# Fitting an antibody to an enamine/imine deaminase

The binder covers a mostly helical surface of a bacterial enamine/imine deaminase, where glutamates lie beside hydrophobic side chains and loops border the site. Every structure and binding outcome described here is computed, not measured.

Target sequence: MRKIQVKDVPEPKGHYTPAIESGGLVFASGMLPVDLGTGAPIMGSFEEQLEVLFFNLGALLKSAGCTKDDVVKITAYISDIALWARFNAAYSAFFEGHKPARTVVPLGGKLHYGLDVEIEFVAERR

Starting antibody Fv: VH: EVQLVESGGGLVQPGGSLRLSCAASGFTDQILLAHWVRQAPGKGLEWVGLILDLFGFAIYDPKFQDRATISADNSKNTAYLQMNSLRAEDTAVYYCARSAGRGKWYWGQGTLVTVSS VL: DIQMTQSPSSLSASVGDRVTITCRASRDVRRRFNWYQQKPGKAPKVLIYYTENLGEGVPSRFSGSGSGTDYTLTISSLQPEDFATYYCLQSYGILFTFGQGTKVEIK

This is the structural model for those sequences.
Amino acid sequence: MRKIQVKDVPEPKGHYTPAIESGGLVFASGMLPVDLGTGAPIMGSFEEQLEVLFFNLGALLKSAGCTKDDVVKITAYISDIALWARFNAAYSAFFEGHKPARTVVPLGGKLHYGLDVEIEFVAERR
Amino acid sequence: EVQLVESGGGLVQPGGSLRLSCAASGFTDQILLAHWVRQAPGKGLEWVGLILDLFGFAIYDPKFQDRATISADNSKNTAYLQMNSLRAEDTAVYYCARSAGRGKWYWGQGTLVTVSS
Amino acid sequence: DIQMTQSPSSLSASVGDRVTITCRASRDVRRRFNWYQQKPGKAPKVLIYYTENLGEGVPSRFSGSGSGTDYTLTISSLQPEDFATYYCLQSYGILFTFGQGTKVEIK
Repeated sequence: MRKIQVKDVPEPKGHYTPAIESGGLVFASGMLPVDLGTGAPIMGSFEEQLEVLFFNLGALLKSAGCTKDDVVKITAYISDIALWARFNAAYSAFFEGHKPARTVVPLGGKLHYGLDVEIEFVAERR
Repeated sequence: EVQLVESGGGLVQPGGSLRLSCAASGFTDQILLAHWVRQAPGKGLEWVGLILDLFGFAIYDPKFQDRATISADNSKNTAYLQMNSLRAEDTAVYYCARSAGRGKWYWGQGTLVTVSS
Repeated sequence: DIQMTQSPSSLSASVGDRVTITCRASRDVRRRFNWYQQKPGKAPKVLIYYTENLGEGVPSRFSGSGSGTDYTLTISSLQPEDFATYYCLQSYGILFTFGQGTKVEIK
């Protein structure tokens, strides 16, 4: 089992690890649209949150020695079902021709810090 | 130091076209949203649209949808606004604004577009 | 579209006065709400982002508040350099919208 941390990003203060590699797979904790350097939440439009969230996802994948093409499972949480189409547009643009197994869960309420989106993933380490 | 520099403004005949540029430097985060905002003489601020650099697509206020194109060149850290079929009412200072997240916005100095016969 | 109603359109006040500017959105903007100051011939400058957070270098006499559809910018003691036009901006919707502006003039 190997703990994965984005380079030059402080360790989380909560009781969790950003990602763990075990058995050839990488298991990522739920990622929020926060500034990785400061931990500050992105209090902007849904699209501003999505851009930061997917940047953070890419950074964690890189630290794990993975690319977006190695992602096998995505679970996404959105605060409101009305955001689904906007989420899907950004998601599809990020993954292009790669189609991970996917679940999208509309919560009907705000996420931590009042944010609108959170993603966890599993990736395959080759 | 964060800097945004707009260019490409000037005098244009009605029915003409212009391409405005917004070159960015000094940003520490690679993901930058680029917005275009305009202000007609003596009028308020009007949002034109944005480009999401990471995703490569743009969102527009519907009044501009048919005649504006916002794009980006990540290798030059530059966003663009192409305007076609210009009219006298498009005379304005055009600002580029880029978000660094958390609602923080950095603004360029603006570039004047004058549409006049 | 989210419509923004900013009031007043203009006001005159004396140095030292408390000034309040309001904006109402046509629907809940979930505190994704910002205030900008613009002086003649200059680009806008962020004052407040996410309802209540001061922009960098913004004096503490500026404050923001609100929730849901109703948001307020307050200047607790107006100074000569606060002579400007103020705009609200909602950043919740897919389309951003500015209020029409409030011109603050010194009596």

Binder residues carry the prefix H: for the heavy chain or L: for the light chain, and unprefixed residues belong to the target. Numbering is sequential along each chain. The baseline is the best design so far.

## Trial 1: H:phenylalanine 55 to glutamate

Problem: Is this mutation likely to reinforce the interaction?

Solution: No, it likely undermines it. In CDR-H2, H:Phe55 rests against Leu50, Glu51, Phe54, Ala90, Ala93 and Phe94. The variant cannot be placed reliably, but a charge probably suits this greasy patch poorly.

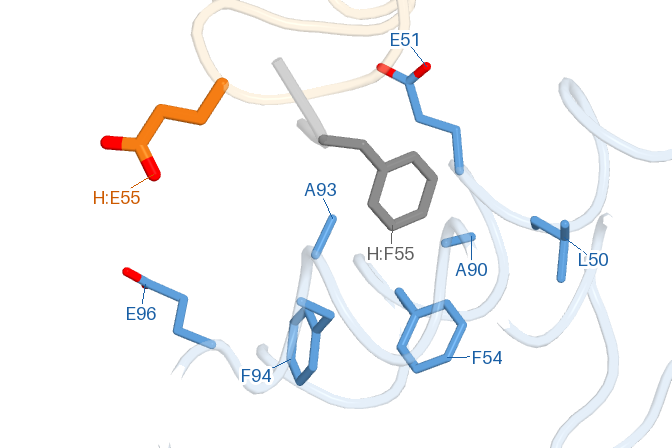
H:phenylalanine 55 to glutamate, overlaid on the baseline pose near Phe54 and Phe94, with the old side chain gray, the new orange and target residues blue. Here and below, any dashes link polar atoms that lie close in one sampled model; the discussion ignores those that don't recur across predictions.

## Trial 2: H:leucine 52 to tyrosine, H:isoleucine 59 to leucine, H:serine 99 to histidine

Problem: True or false: these mutations change binding very little.

Solution: False; predicted binding deteriorates. In the baseline, H:Leu52 and H:Ile59 lean on Glu47, while H:Ser99 hydrogen-bonds to Glu48. Larger rings may crowd these glutamates, but without a dependable structure the cause stays open.

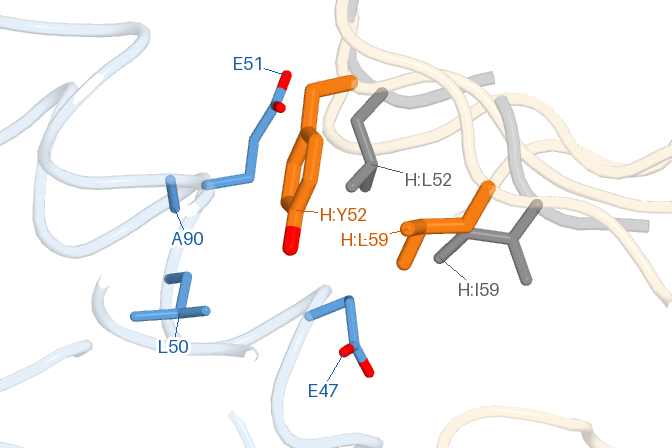
H:leucine 52 to tyrosine and H:isoleucine 59 to leucine, near Glu47 and Glu51.

## Trial 3: H:leucine 52 to glutamate

Problem: What would you expect this mutation to do to binding strength?

Solution: Probably weaken it. H:Leu52 lies against Glu47, so an acid here plausibly meets repulsion, although the variant's own contacts are uncertain.

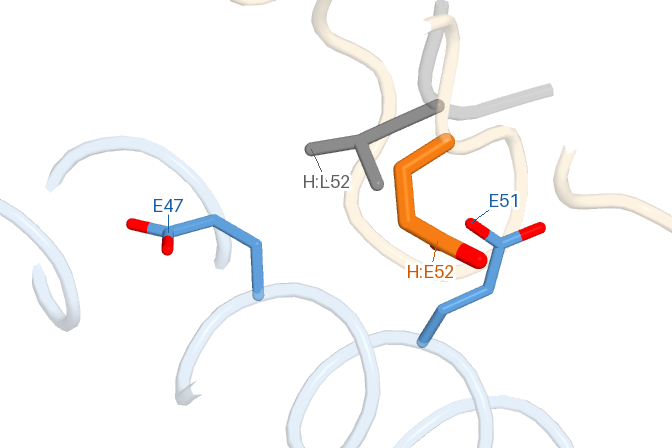
H:leucine 52 to glutamate, overlaid on the baseline pose beside Glu47 and Glu51.

## Trial 4: H:aspartate 29 to tyrosine, H:phenylalanine 55 to lysine, H:arginine 102 to histidine

Problem: How would these mutations change engagement with the target?

Solution: They weaken predicted engagement. Beforehand, H:Asp29 sits near the like-charged Asp35, H:Phe55 covers the hydrophobic patch and H:Arg102 touches Ala40. No trustworthy pose emerges. Lysine's charge in the patch is one suspect, but it is not tested alone.

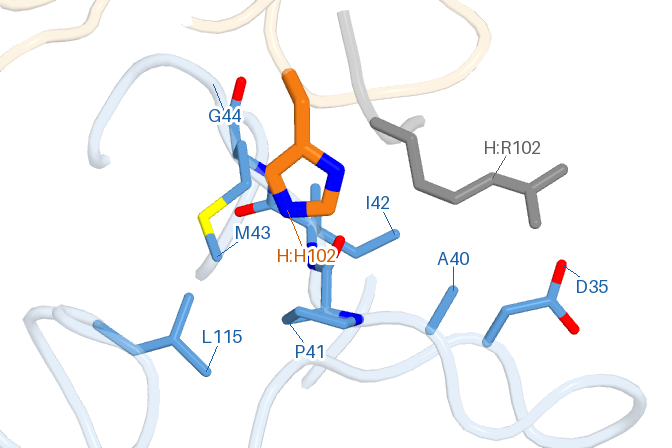
H:arginine 102 to histidine, overlaid on the baseline pose near Ala40 and Ile42.

## Trial 5: H:leucine 54 to alanine, L:tyrosine 50 to aspartate, L:tyrosine 92 to arginine

Problem: Do these mutations make a better or a worse binder?

Solution: A worse one, by prediction. In the baseline, H:Leu54 contacts Glu51, Phe54 and Phe55, L:Tyr50 rests on Met43, and L:Tyr92 grazes Phe46 and Arg86. Lost hydrophobic packing could be responsible, though the new arrangement is unresolved.

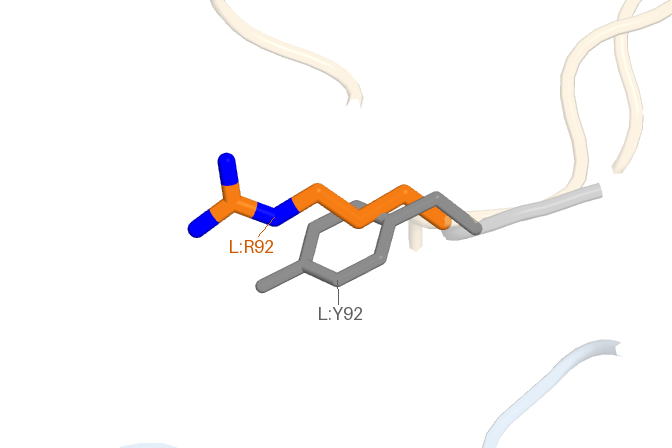
L:tyrosine 92 to arginine, overlaid on the baseline pose with no target residue close enough to draw.

## Trial 6: H:serine 99 to aspartate

Problem: True or false: this mutation would favor binding.

Solution: False; it is predicted to disfavor binding. H:Ser99 in CDR-H3 hydrogen-bonds to Glu48. The variant's placement is unclear, but aspartate presumably replaces that bond with repulsion.

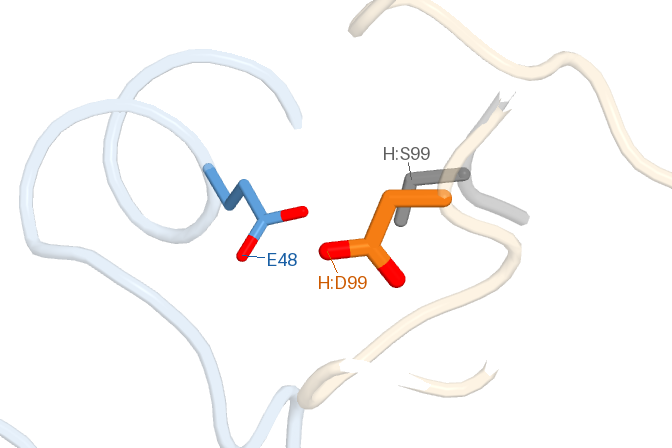
H:serine 99 to aspartate, overlaid on the baseline pose beside Glu48.

## Trial 7: H:leucine 33 to aspartate

Problem: Is the interaction likely to be reinforced by this mutation?

Solution: No, likely undermined. H:Leu33 in CDR-H1 lies against Glu48 and Glu51. Modelling finds no convincing fit for the variant, perhaps because it brings three acids together.

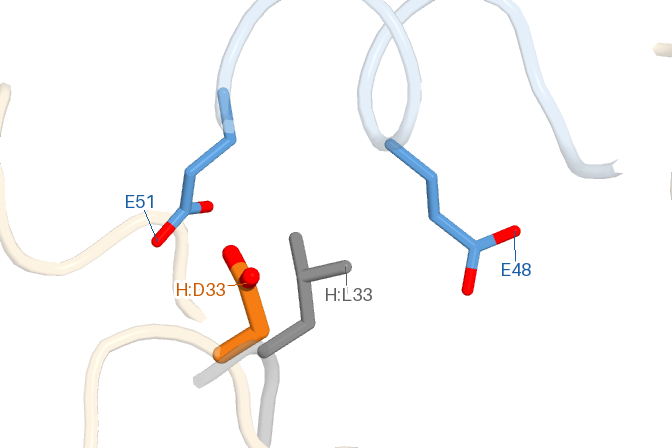
H:leucine 33 to aspartate, overlaid on the baseline pose beside Glu48 and Glu51.

## Trial 8: H:aspartate 29 to threonine, H:aspartate 53 to serine, H:phenylalanine 55 to asparagine

Problem: True or false: these mutations leave binding close to the baseline.

Solution: False; computed binding deteriorates, and the pose is uncertain. Removing acids near Asp35 and Glu51 might ease repulsion, but polar asparagine in place of H:Phe55 may cost more at the hydrophobic patch.

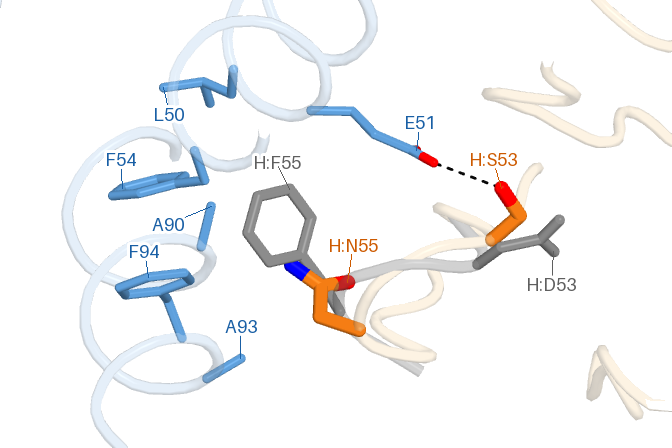
H:phenylalanine 55 to asparagine and H:aspartate 53 to serine, near Glu51, Phe54 and Phe94.

## Trial 9: H:phenylalanine 55 to leucine

Problem: What, if anything, should this mutation do to binding strength?

Solution: Probably strengthen it greatly. H:Leu55 keeps the ring's partners except Ala93 and adds a hydrogen bond from its backbone to Glu51. A smaller hydrophobic side chain may let the loop settle more snugly. This becomes the baseline.

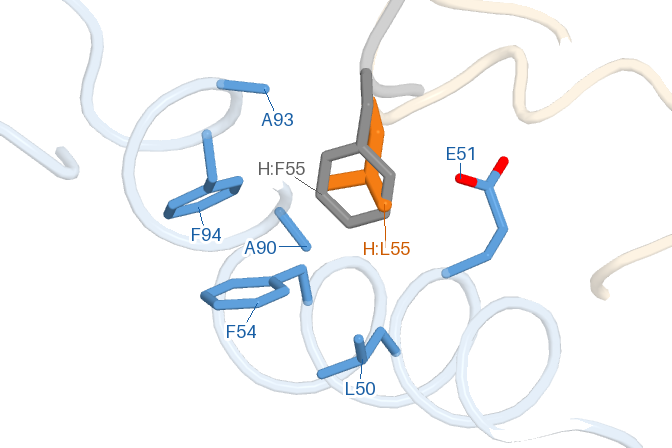
H:phenylalanine 55 to leucine, among Leu50, Glu51, Phe54, Ala90 and Phe94.

## Trial 10: L:arginine 30 to valine, L:tyrosine 92 to serine, L:glycine 93 to serine

Problem: How would engagement respond to these mutations?

Solution: Predicted engagement weakens sharply. The salt bridge from L:Arg30 to Asp116 disappears, valine only brushes Lys110, and both serines merely skim Arg86. Elsewhere, H:His35 loses a hydrogen bond to Glu48, and H:Ile31 loses packing while H:Leu32 gains some. This suggests a wider shift that no single mutation can be blamed for.

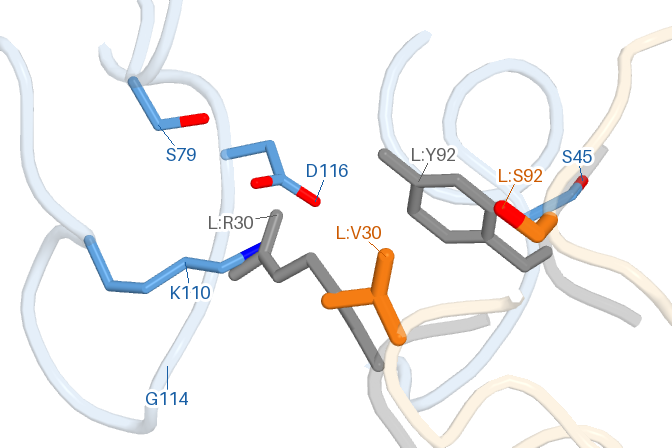
L:arginine 30 to valine and L:tyrosine 92 to serine, with Ser45, Lys110 and Asp116.

## Trial 11: H:leucine 54 to phenylalanine

Problem: Is the binder better or worse with this mutation?

Solution: Better, as modelled. H:Phe54 keeps the backbone hydrogen bond to Glu51 and the contacts with Phe54 and Phe55, and adds packing against Glu51 and Phe94. The ring seems to cover this aromatic cluster more fully, and it joins the baseline.

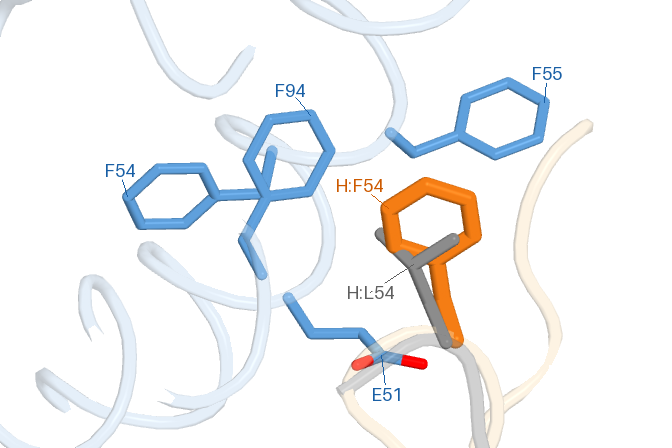
H:leucine 54 to phenylalanine, with Glu51, Phe54, Phe55 and Phe94.

## Trial 12: L:serine 91 to tyrosine

Problem: True or false: relative to the baseline, this mutation favors binding.

Solution: False; predicted binding is about the same. A backbone-to-backbone hydrogen bond with Ser45 gives way to packing against Gly44 and Ser45, apparently an even trade. Serine stays.

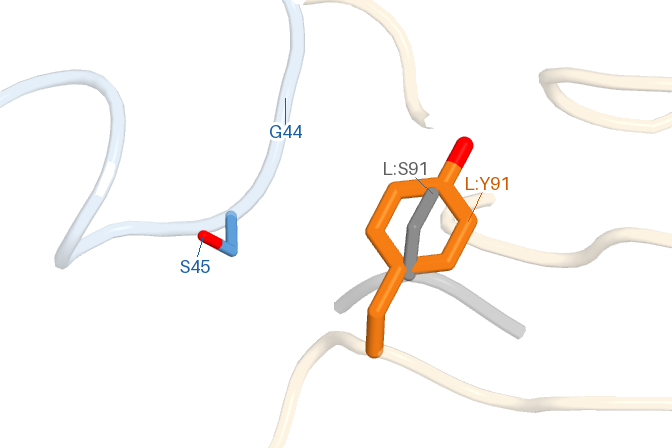
L:serine 91 to tyrosine, beside Gly44 and Ser45.

## Trial 13: L:arginine 30 to aspartate

Problem: Is this charge reversal likely to reinforce the interaction?

Solution: No, it likely leaves it as is. Arginine forms a salt bridge with Asp116 while sitting near the like-charged Lys110, and aspartate does the reverse. Each has one attraction and one repulsion, which may explain the tie. The baseline is unchanged.

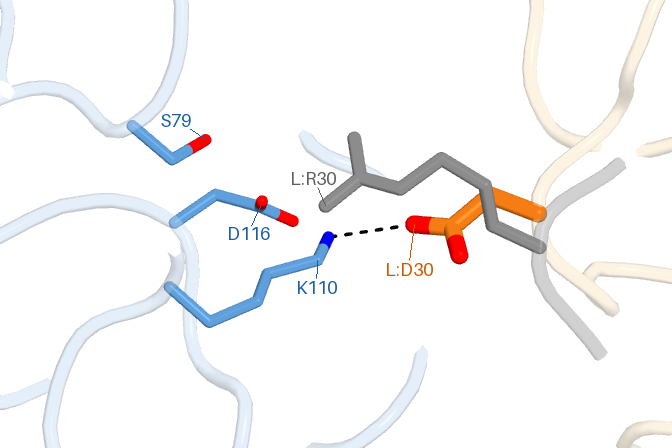
L:arginine 30 to aspartate, near Lys110 and Asp116.

## Trial 14: H:leucine 52 to methionine

Problem: True or false: this mutation hardly changes binding.

Solution: False; modelled binding deteriorates. In the current baseline, H:Leu52 touches both Glu47 and Glu51, whereas methionine keeps only Glu47. Leucine's branched shape appears to fit better.

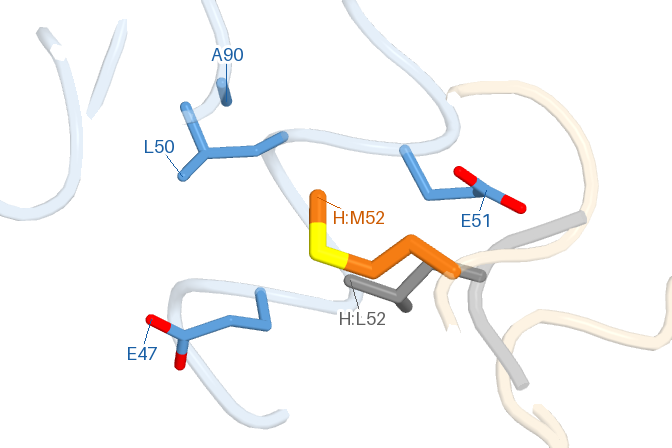
H:leucine 52 to methionine, near Glu47 and Glu51.

## Trial 15: H:glutamine 30 to arginine, H:glycine 103 to asparagine, L:arginine 30 to aspartate

Problem: What would you expect these mutations to do to binding?

Solution: Probably strengthen it. H:Asn103 rests against Met43 and hydrogen-bonds to its backbone, where glycine has no lasting contact. H:Arg30 still touches Phe55 but lacks glutamine's bond to the Leu36 backbone. L:Asp30 again moves the salt bridge to Lys110, and H:Phe54 loses its packing against Glu51.

Since the light-chain mutation alone is neutral, the gain plausibly involves the heavy-chain pair, whose effects are not separated. All three enter the baseline.

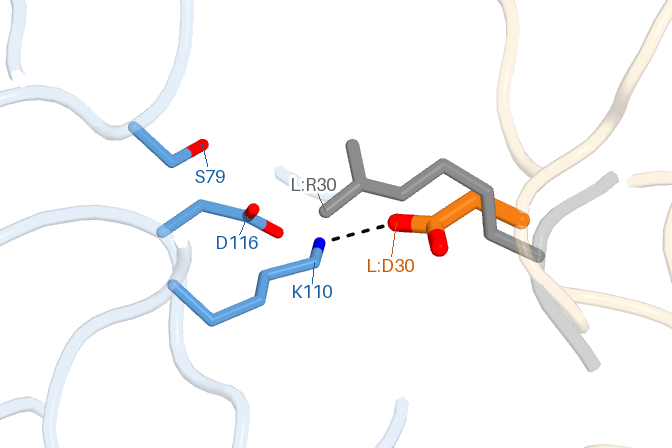
L:arginine 30 to aspartate, with Ser79, Lys110 and Asp116.

## Trial 16: H:leucine 55 to valine, L:glycine 93 to tyrosine, L:phenylalanine 96 to proline

Problem: How would these mutations alter engagement?

Solution: They are expected to weaken it. H:Val55 gains Ala93 but stops packing against Leu50, Glu51 and Phe94. L:Pro96 gives up the Ser45 contact, and L:Tyr93, like glycine, only grazes Arg86. H:Asn103 also loses its bond to Met43. Together, these losses seem to outweigh new contacts with Glu48 and Glu51 elsewhere.

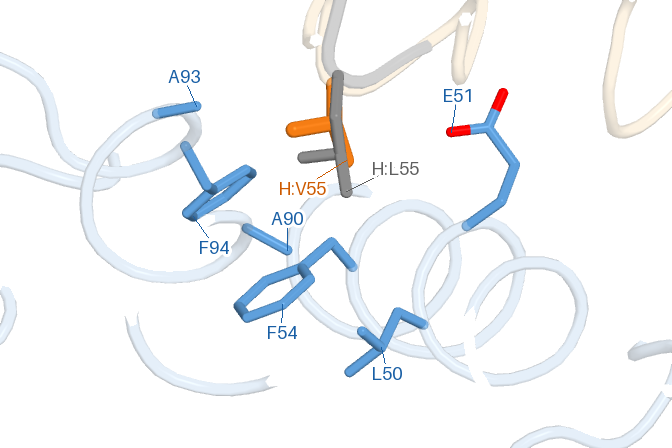
H:leucine 55 to valine, among Leu50, Phe54, Ala93 and Phe94.

## Trial 17: H:serine 99 to phenylalanine

Problem: Does this mutation give a better or a worse binder?

Solution: A worse one, by prediction. The ring contacts Ile42 and Glu48 but sacrifices serine's hydrogen bond to Glu48. Although H:Arg102 gains Thr38, H:Leu32, H:Leu33 and H:Leu55 each lose a contact, suggesting that the bulk disturbs the fit.

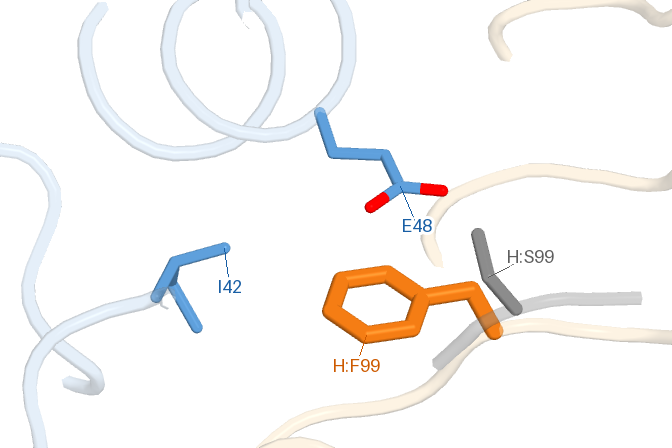
H:serine 99 to phenylalanine, beside Ile42 and Glu48.

## The final design

The best design comes from trial 15 and is predicted to bind far better than the start. Its new residues are H:Arg30, H:Phe54, H:Leu55, H:Asn103 and L:Asp30.

Final sequence: VH: EVQLVESGGGLVQPGGSLRLSCAASGFTDRILLAHWVRQAPGKGLEWVGLILDFLGFAIYDPKFQDRATISADNSKNTAYLQMNSLRAEDTAVYYCARSAGRNKWYWGQGTLVTVSS VL: DIQMTQSPSSLSASVGDRVTITCRASRDVDRRFNWYQQKPGKAPKVLIYYTENLGEGVPSRFSGSGSGTDYTLTISSLQPEDFATYYCLQSYGILFTFGQGTKVEIK

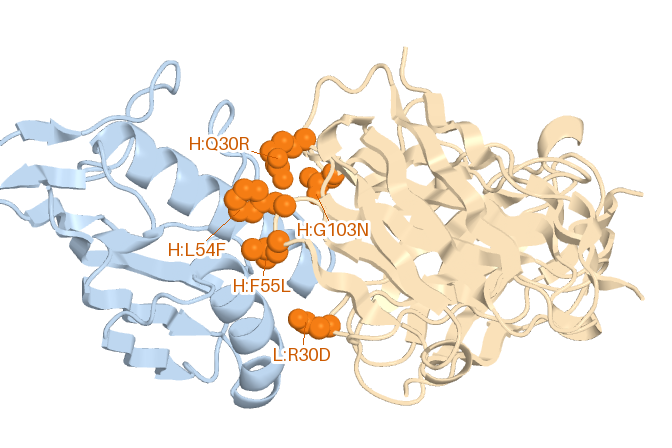
The final complex, with the target pale blue, the binder pale orange and side chains that differ from the start as orange spheres.

## What this target wants

The predictions favor a hydrophobic CDR-H2 against the patch around Phe54 and Phe94, with phenylalanine at H:54, leucine at H:55 and backbone hydrogen bonds to Glu51. Beside the target's glutamates, they favor leucine at H:33 and H:52 and a small hydrogen-bond donor, serine, at H:99. Asparagine at H:103 and arginine at H:30 are supported only in combination, while L:30 accepts either arginine or aspartate.

They argue against acids at H:33, H:52, H:55 and H:99, methionine at H:52 and bulky rings at H:99. Lysine, asparagine and valine at H:55 also look unpromising, though each is seen only alongside other mutations.